# Design review: a minibinder against bacterial 8-oxo-dGTP diphosphatase

Target, 8-oxo-dGTP diphosphatase: MPLLVTAAIIEKDGRFLVTRRPDQARHGGLWEFPGGKLEEGEAPAQALRRELLEELDLPVRVGAIFDVVFHRYDWGPVLILAYHCHPEHHRIRDLQVAEHRWLLPCELLSLPFLEADQPLLERLQQQNPGAILAQ

Starting binder, 66 residues: MEKEILKELRKLAIEILNAENYEEQKEKLEKYIELVKKLTGPEAELYKSFAKILKKMAEKRKKEEQ

Folding the sequences together gives this model.
Amino acid sequence: MPLLVTAAIIEKDGRFLVTRRPDQARHGGLWEFPGGKLEEGEAPAQALRRELLEELDLPVRVGAIFDVVFHRYDWGPVLILAYHCHPEHHRIRDLQVAEHRWLLPCELLSLPFLEADQPLLERLQQQNPGAILAQ
Amino acid sequence: MEKEILKELRKLAIEILNAENYEEQKEKLEKYIELVKKLTGPEAELYKSFAKILKKMAEKRKKEEQ
């Protein structure tokens, strides 16, 4: 069975919320969409709401699935369930992350991003090609 | 080719999870399961495992709509 992981796609005025992992964490310093592993007995939406509160103090409504991505690391397979999320506000606190940014899809390409999230970046680019051309 | 099957499975997974009702979800899940049977590569067992997860979600939704 793959490790089940949630990710949040949060948009504000064409920009998407991304976070940098703490340097001391596994894959430290890499950027990702915020989220995390399911805990025992958690539904994916429940896990995502919990993770966003813990990491960013950000209450959200979990919406539709944006993407479903398999990724195989040397230690095992991961299944990412990425949801559109609708925050109650846009005030972000960096509680369990090193940094957060609101970036255009094209700006995400310049970041050292978590490998498993690469297909999410690709889909986001495909759905937002106009942002690239604006610059 | 298997690349095309995997691409369709990803599309179907999104559609299954976003389906508006159980009947739509069931129809797409049946297509998903049939496509998974065509996989022969190292990823086949992973996709079969996910099909079981999708099936459990659909069954839960069926109960909620009744």

The site was a largely hydrophobic stretch of target strands, including L4, V68, F70, L79 and L81, flanked by the charged D67 and R72. The binder met it with helices 1 and 3. All structures and outcomes here are model predictions, not experimental results.

Each trial made two swaps in the parent sequence, the best design up to that point. Swap positions always refer to the binder.

## Trial 1

The swaps were L to F at position 17 and L to E at position 46. The predicted call was reduced binding. Binder F17 extended from target I65 to V68 and L81, while E46 kept its packing on target F70 and P77 and gained a salt bridge to R72. These additions did not explain the loss, though burying a carboxylate against nonpolar groups may have been costly.

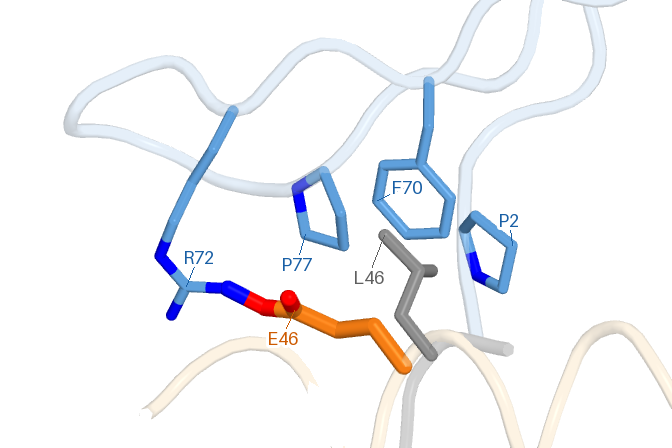
L to E at position 46 beside target F70, R72 and P77, with the old side chain gray, the new one orange and the target blue. The close-ups each come from a single predicted structure, whose polar contacts are dashed; the text counts only contacts that most of the models share.

## Trial 2

The binder carrying E to L at position 43 and L to I at position 46 was predicted to underperform the parent sequence badly. Binder L43 gave up the salt bridge to target R72, and I46 held target F70 but lost P77. Isoleucine branches closer to the backbone, which may have limited its reach.

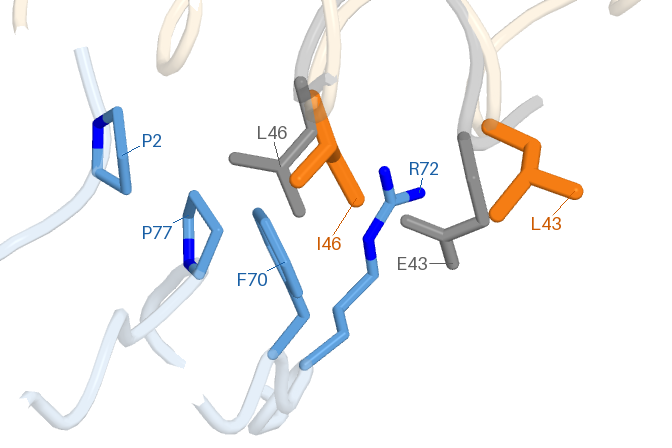
L to I at position 46 and E to L at position 43, with target F70, R72 and P77.

## Trial 3

With P to H at position 42 and L to A at position 46, predicted affinity fell sharply. The model could not place this binder reliably. Binder P42 had only grazed target R72, so removing the leucine that covered target F70 and P77 seemed the likelier cause.

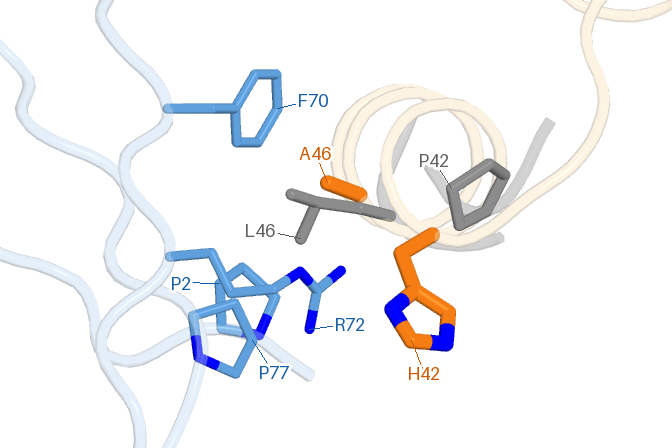
L to A at position 46 and P to H at position 42, laid onto the parent's pose near target F70, R72 and P77.

## Trial 4

Introducing K to E at position 3 and L to M at position 46 had little effect on predicted binding, and the parent sequence stayed. Neither residue at position 3 made a lasting contact. Binder M46 kept target F70 and P77 and added P2, suggesting that a flexible, greasy chain could stand in for leucine.

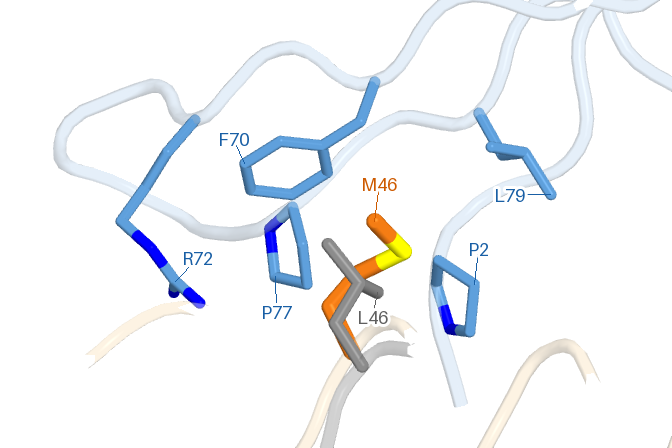
L to M at position 46, with target P2, F70 and P77.

## Trial 5

With R to F at position 10 and L to R at position 17, predicted binding came out far weaker. No dependable pose emerged. Binder R10 had formed a salt bridge with target D67 and a hydrogen bond to the P119 backbone, neither possible for a phenyl ring. Binder R17 also put charge where leucine had met target I65.

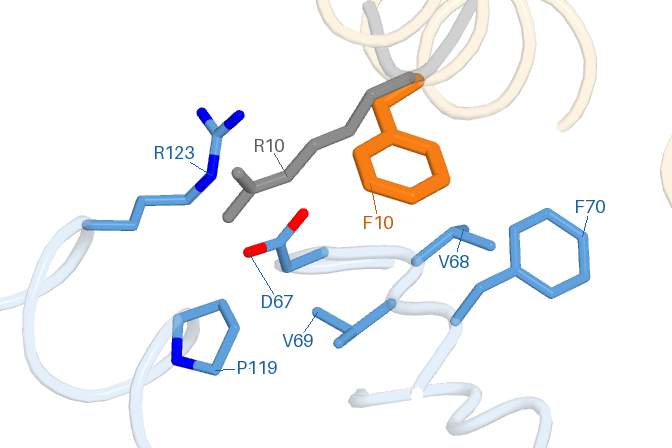
R to F at position 10, laid onto the parent's pose near target D67, P119 and R123.

## Trial 6

Next came R to A at position 10 and L to A at position 17. The predicted call was greatly reduced binding. Again the pose was uncertain. Alanine added neither bulk nor charge, so losing the original interactions with target D67 and I65 was probably damaging enough.

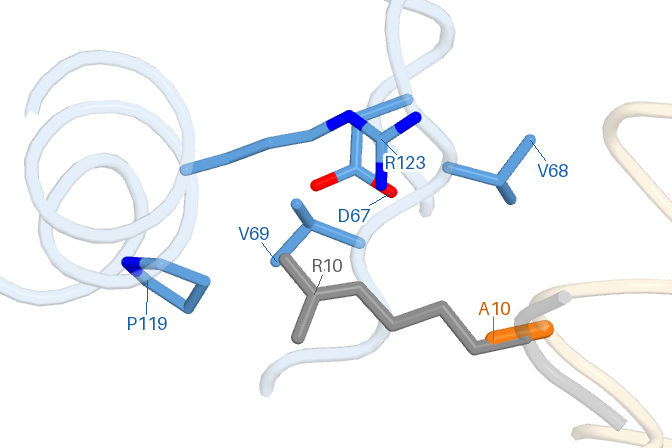
R to A at position 10, with target D67, V68 and P119.

## Trial 7

The binder carrying S to D at position 49 and M to W at position 57 outperformed the parent sequence in prediction and replaced it. Binder D49 kept the packing on target M1 and added a hydrogen bond to its backbone. Where methionine had only brushed target P44, the broad ring of binder W57 rested on L4, P44 and L81. Either gain could have contributed.

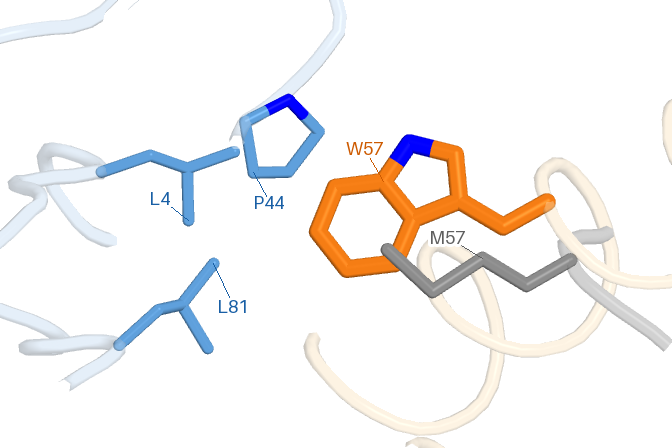
M to W at position 57, with target L4, P44 and L81.

## Trial 8

Where N to M at position 18 and D to E at position 49 were made, modelled affinity dropped steeply. The binder had no reliable placement. Methionine's side chain could not replace the hydrogen bond from binder N18 to the target I65 backbone, and the longer glutamate may have fitted poorly at target M1.

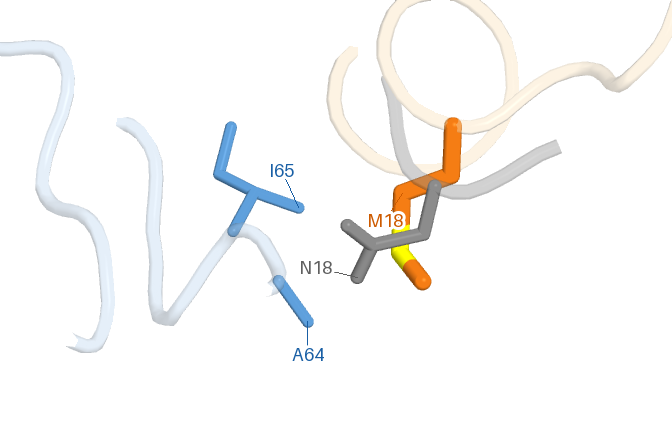
N to M at position 18, with target A64 and I65.

## Trial 9

Together, I to L at position 14 and F to W at position 50 severely impaired predicted binding. No pose could be trusted. Binder I14 had lain against target I65 and D67, and binder F50 against V68, F70 and L79. Both swaps stayed hydrophobic, which suggested that shape mattered in at least one spot.

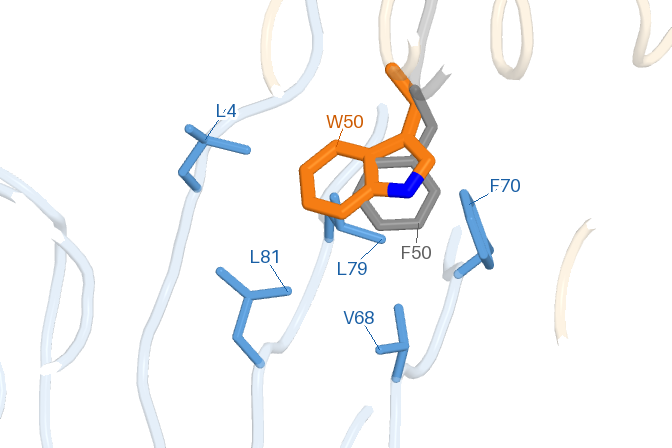
F to W at position 50, with target V68, F70, L79 and L81.

## Trial 10

With A to D at position 13 and I to N at position 53, computed binding was far weaker. Binder D13 set a charge against the nonpolar target V68. Binder N53 lost target M1 and P2 and only skimmed L4. A new hydrogen bond from binder K60 to target Q46 apparently could not compensate.

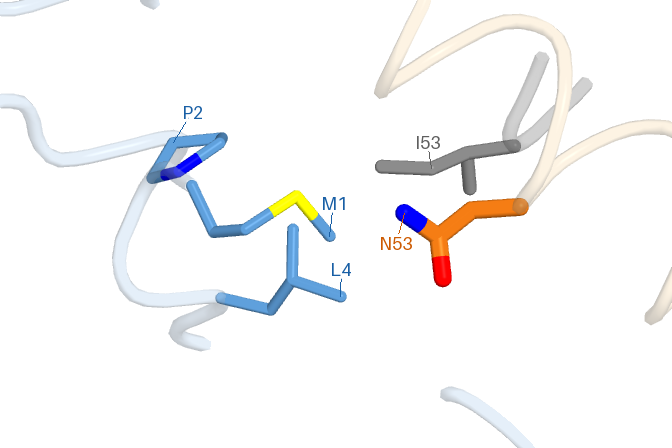
I to N at position 53, with target M1, P2 and L4.

## Trial 11

This pair was D to N at position 49 and F to H at position 50. The predicted call was much poorer binding. Binder N49 still touched target M1 but lost the backbone hydrogen bond. The smaller, more polar H50 kept target F70 and L79 but lost V68, and binder W57 left target L4. The hydrophobic centre seemed to have loosened.

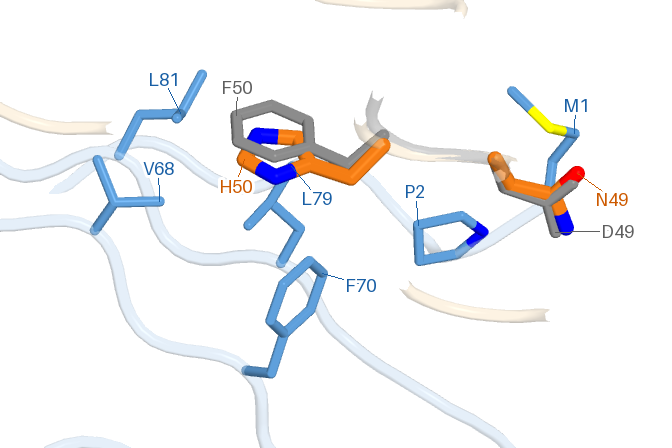
F to H at position 50 and D to N at position 49, with target M1, V68, F70 and L79.

## Trial 12

The binder carrying I to V at position 14 and E to K at position 45 was predicted to outperform the parent sequence and took its place. Binder V14 kept target I65 and D67, position 45 remained free of steady contacts, and binder A13 gained target F70. The smaller valine may have let helix 1 settle closer, although the charge reversal could also have helped.

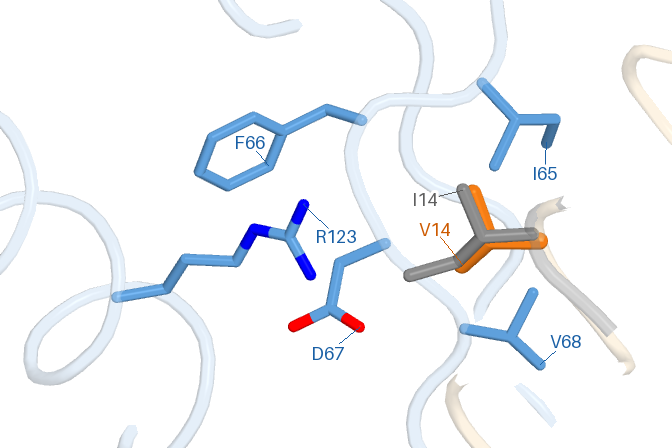
I to V at position 14, with target I65, D67 and V68.

## Trial 13

Once R to K at position 10 and W to L at position 57 were made, expected affinity slid a long way. Binder R10 had engaged target D67 and, in this parent, the V68 backbone. K10 lost both and lay on target F70, so charge alone seemed insufficient. Binder L57 kept only target P44, and binder A13 lost target V68 and F70.

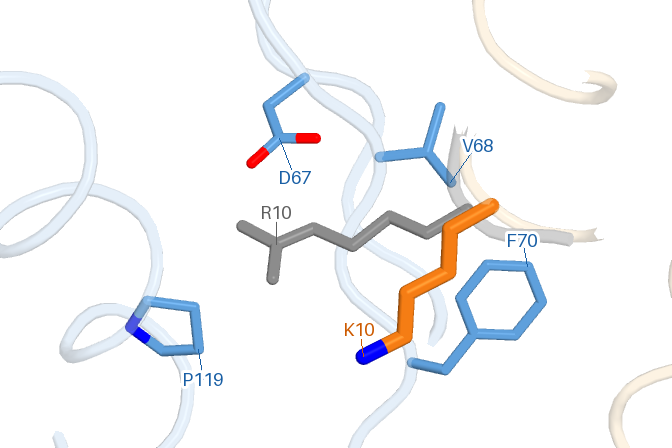
R to K at position 10, with target D67, V68 and F70.

## Trial 14

Introducing V to E at position 14 and D to W at position 49 greatly impaired modelled binding. Binder E14 gained a salt bridge to target R123 but sat near the like charge of D67. Binder W49 traded target M1 for L4 and L79, while binder A13, L46 and F50 each lost a contact. Repulsion and crowding plausibly outweighed the gains.

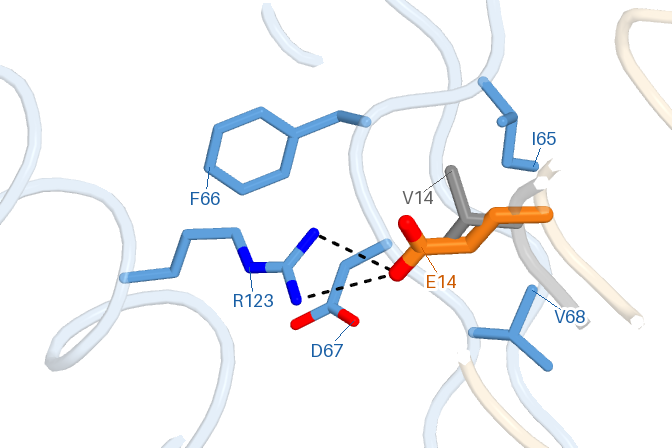
V to E at position 14, with target I65, D67 and R123.

## Trial 15

With L to V at position 17 and F to W at position 50, predicted binding came out much weaker. The shorter binder V17 left target I65 for Y83. Binder W50 retained all of phenylalanine's partners, so the contacts did not show whether it shared the blame, though both designs containing it had fared badly.

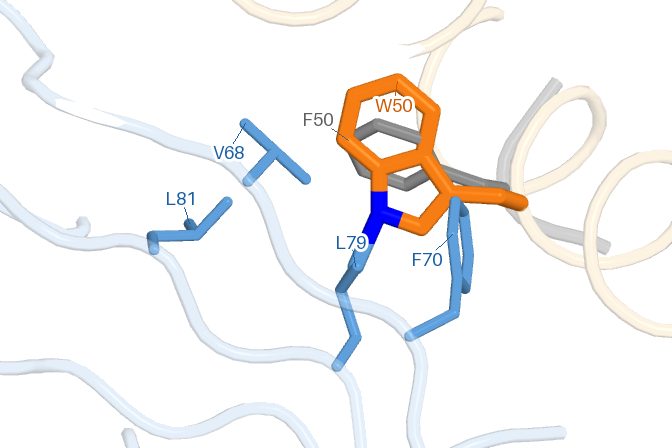
F to W at position 50, with target V68, F70, L79 and L81.

## Trial 16

The swaps here were V to Y at position 14 and F to V at position 50. The predicted call was a large loss of binding. Binder Y14 exchanged target D67 for F66, and binder N18 lost its hydrogen bond to target I65, perhaps displaced by the ring. The small binder V50 no longer reached target V68 or L81.

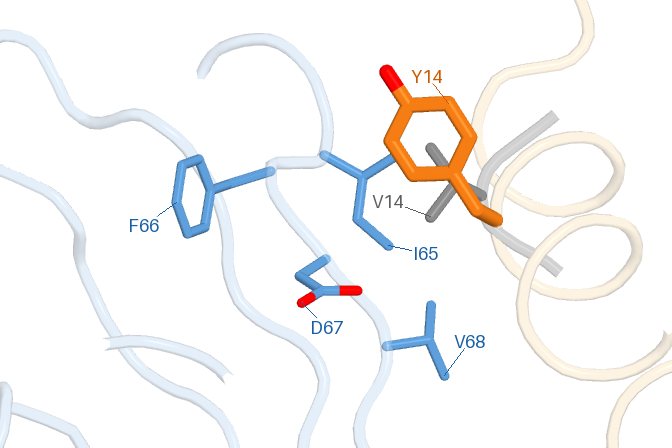
V to Y at position 14, with target I65, F66 and D67.

## Trial 17

The binder carrying Q to F at position 25 and L to M at position 46 roughly matched the parent sequence in prediction and was not kept. Position 25 stayed off the interface. Binder M46 held target F70 and P77, trading P2 and L79 for H71. Methionine again appeared tolerated, even though binder F50 lost target V68 and L81.

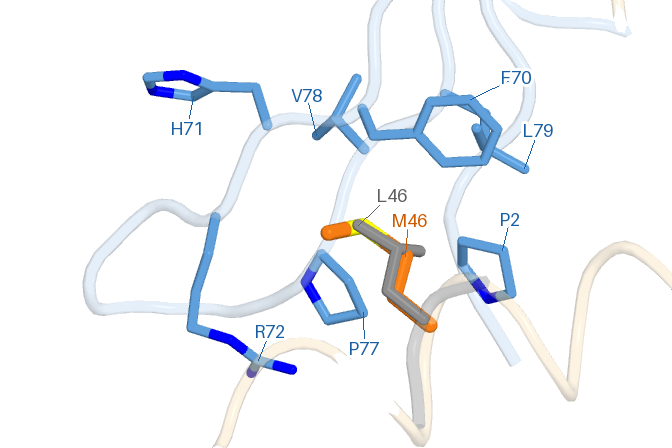
L to M at position 46, with target F70, H71, P77 and L79.

## Trial 18

With L to A at position 17 and Y to F at position 32, predicted affinity dropped heavily. Binder A17 still touched target I65, but with less side chain to bury, and F32 lost tyrosine's faint contact with target F70. Binder N18, L46 and D49 each shed a contact, suggesting a wider shift in seating.

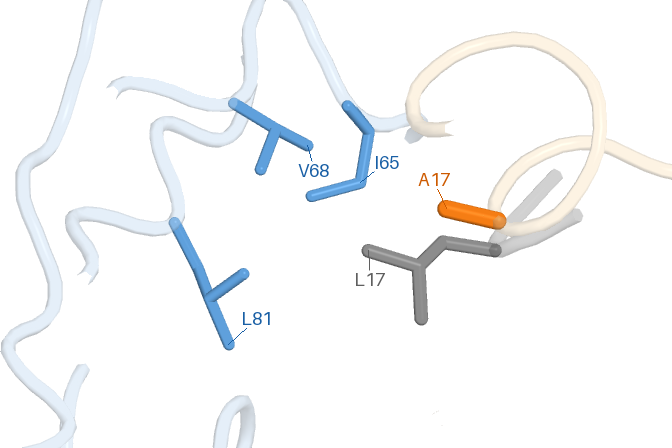
L to A at position 17, with target I65, V68 and L81.

## The final design

The best design came from trial 12. It carried I to V at position 14, E to K at position 45, S to D at position 49 and M to W at position 57. Its interface was modelled with confidence, and its predicted binding was far better than the starting binder's.

Final binder: MEKEILKELRKLAVEILNAENYEEQKEKLEKYIELVKKLTGPEAKLYKDFAKILKKWAEKRKKEEQ

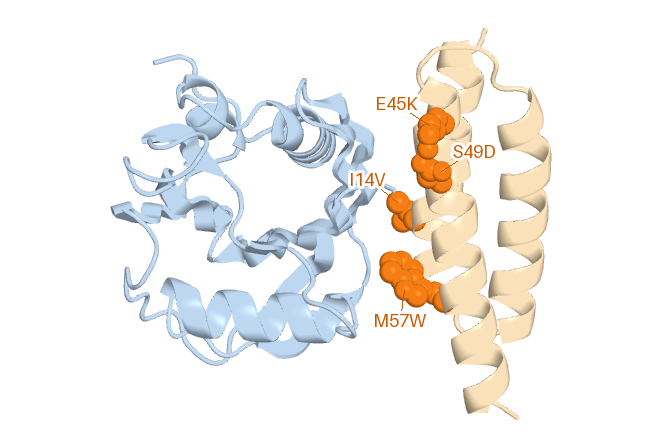
The final complex, with the target pale blue, the binder pale orange and side chains that differ from the start as orange spheres.

## What the target wants

Because swaps came in pairs, these preferences are inferences. On binder helix 1, the predictions favored R10 for target D67 and the nearby backbone, a small A13 against target V68, and a compact, branched V14. They also favored L17 on target I65, with N18 hydrogen bonding to that residue's backbone.

On binder helix 3, they favored leucine or methionine at position 46 over target F70 and P77, with Y47 also on F70 and F50 across V68, F70, L79 and L81. A short D49 and a nonpolar I53 suited the target's N-terminus, and the large W57 covered target L4, P44 and L81.

The predictions argued against replacing binder R10, even with lysine, resizing L17 or F50, and putting bulk at positions 14 or 49. They also disfavored acidic residues at positions 13, 14 and 46 and polar ones at 50 and 53. New salt bridges did not rescue designs that put charge into the hydrophobic interface.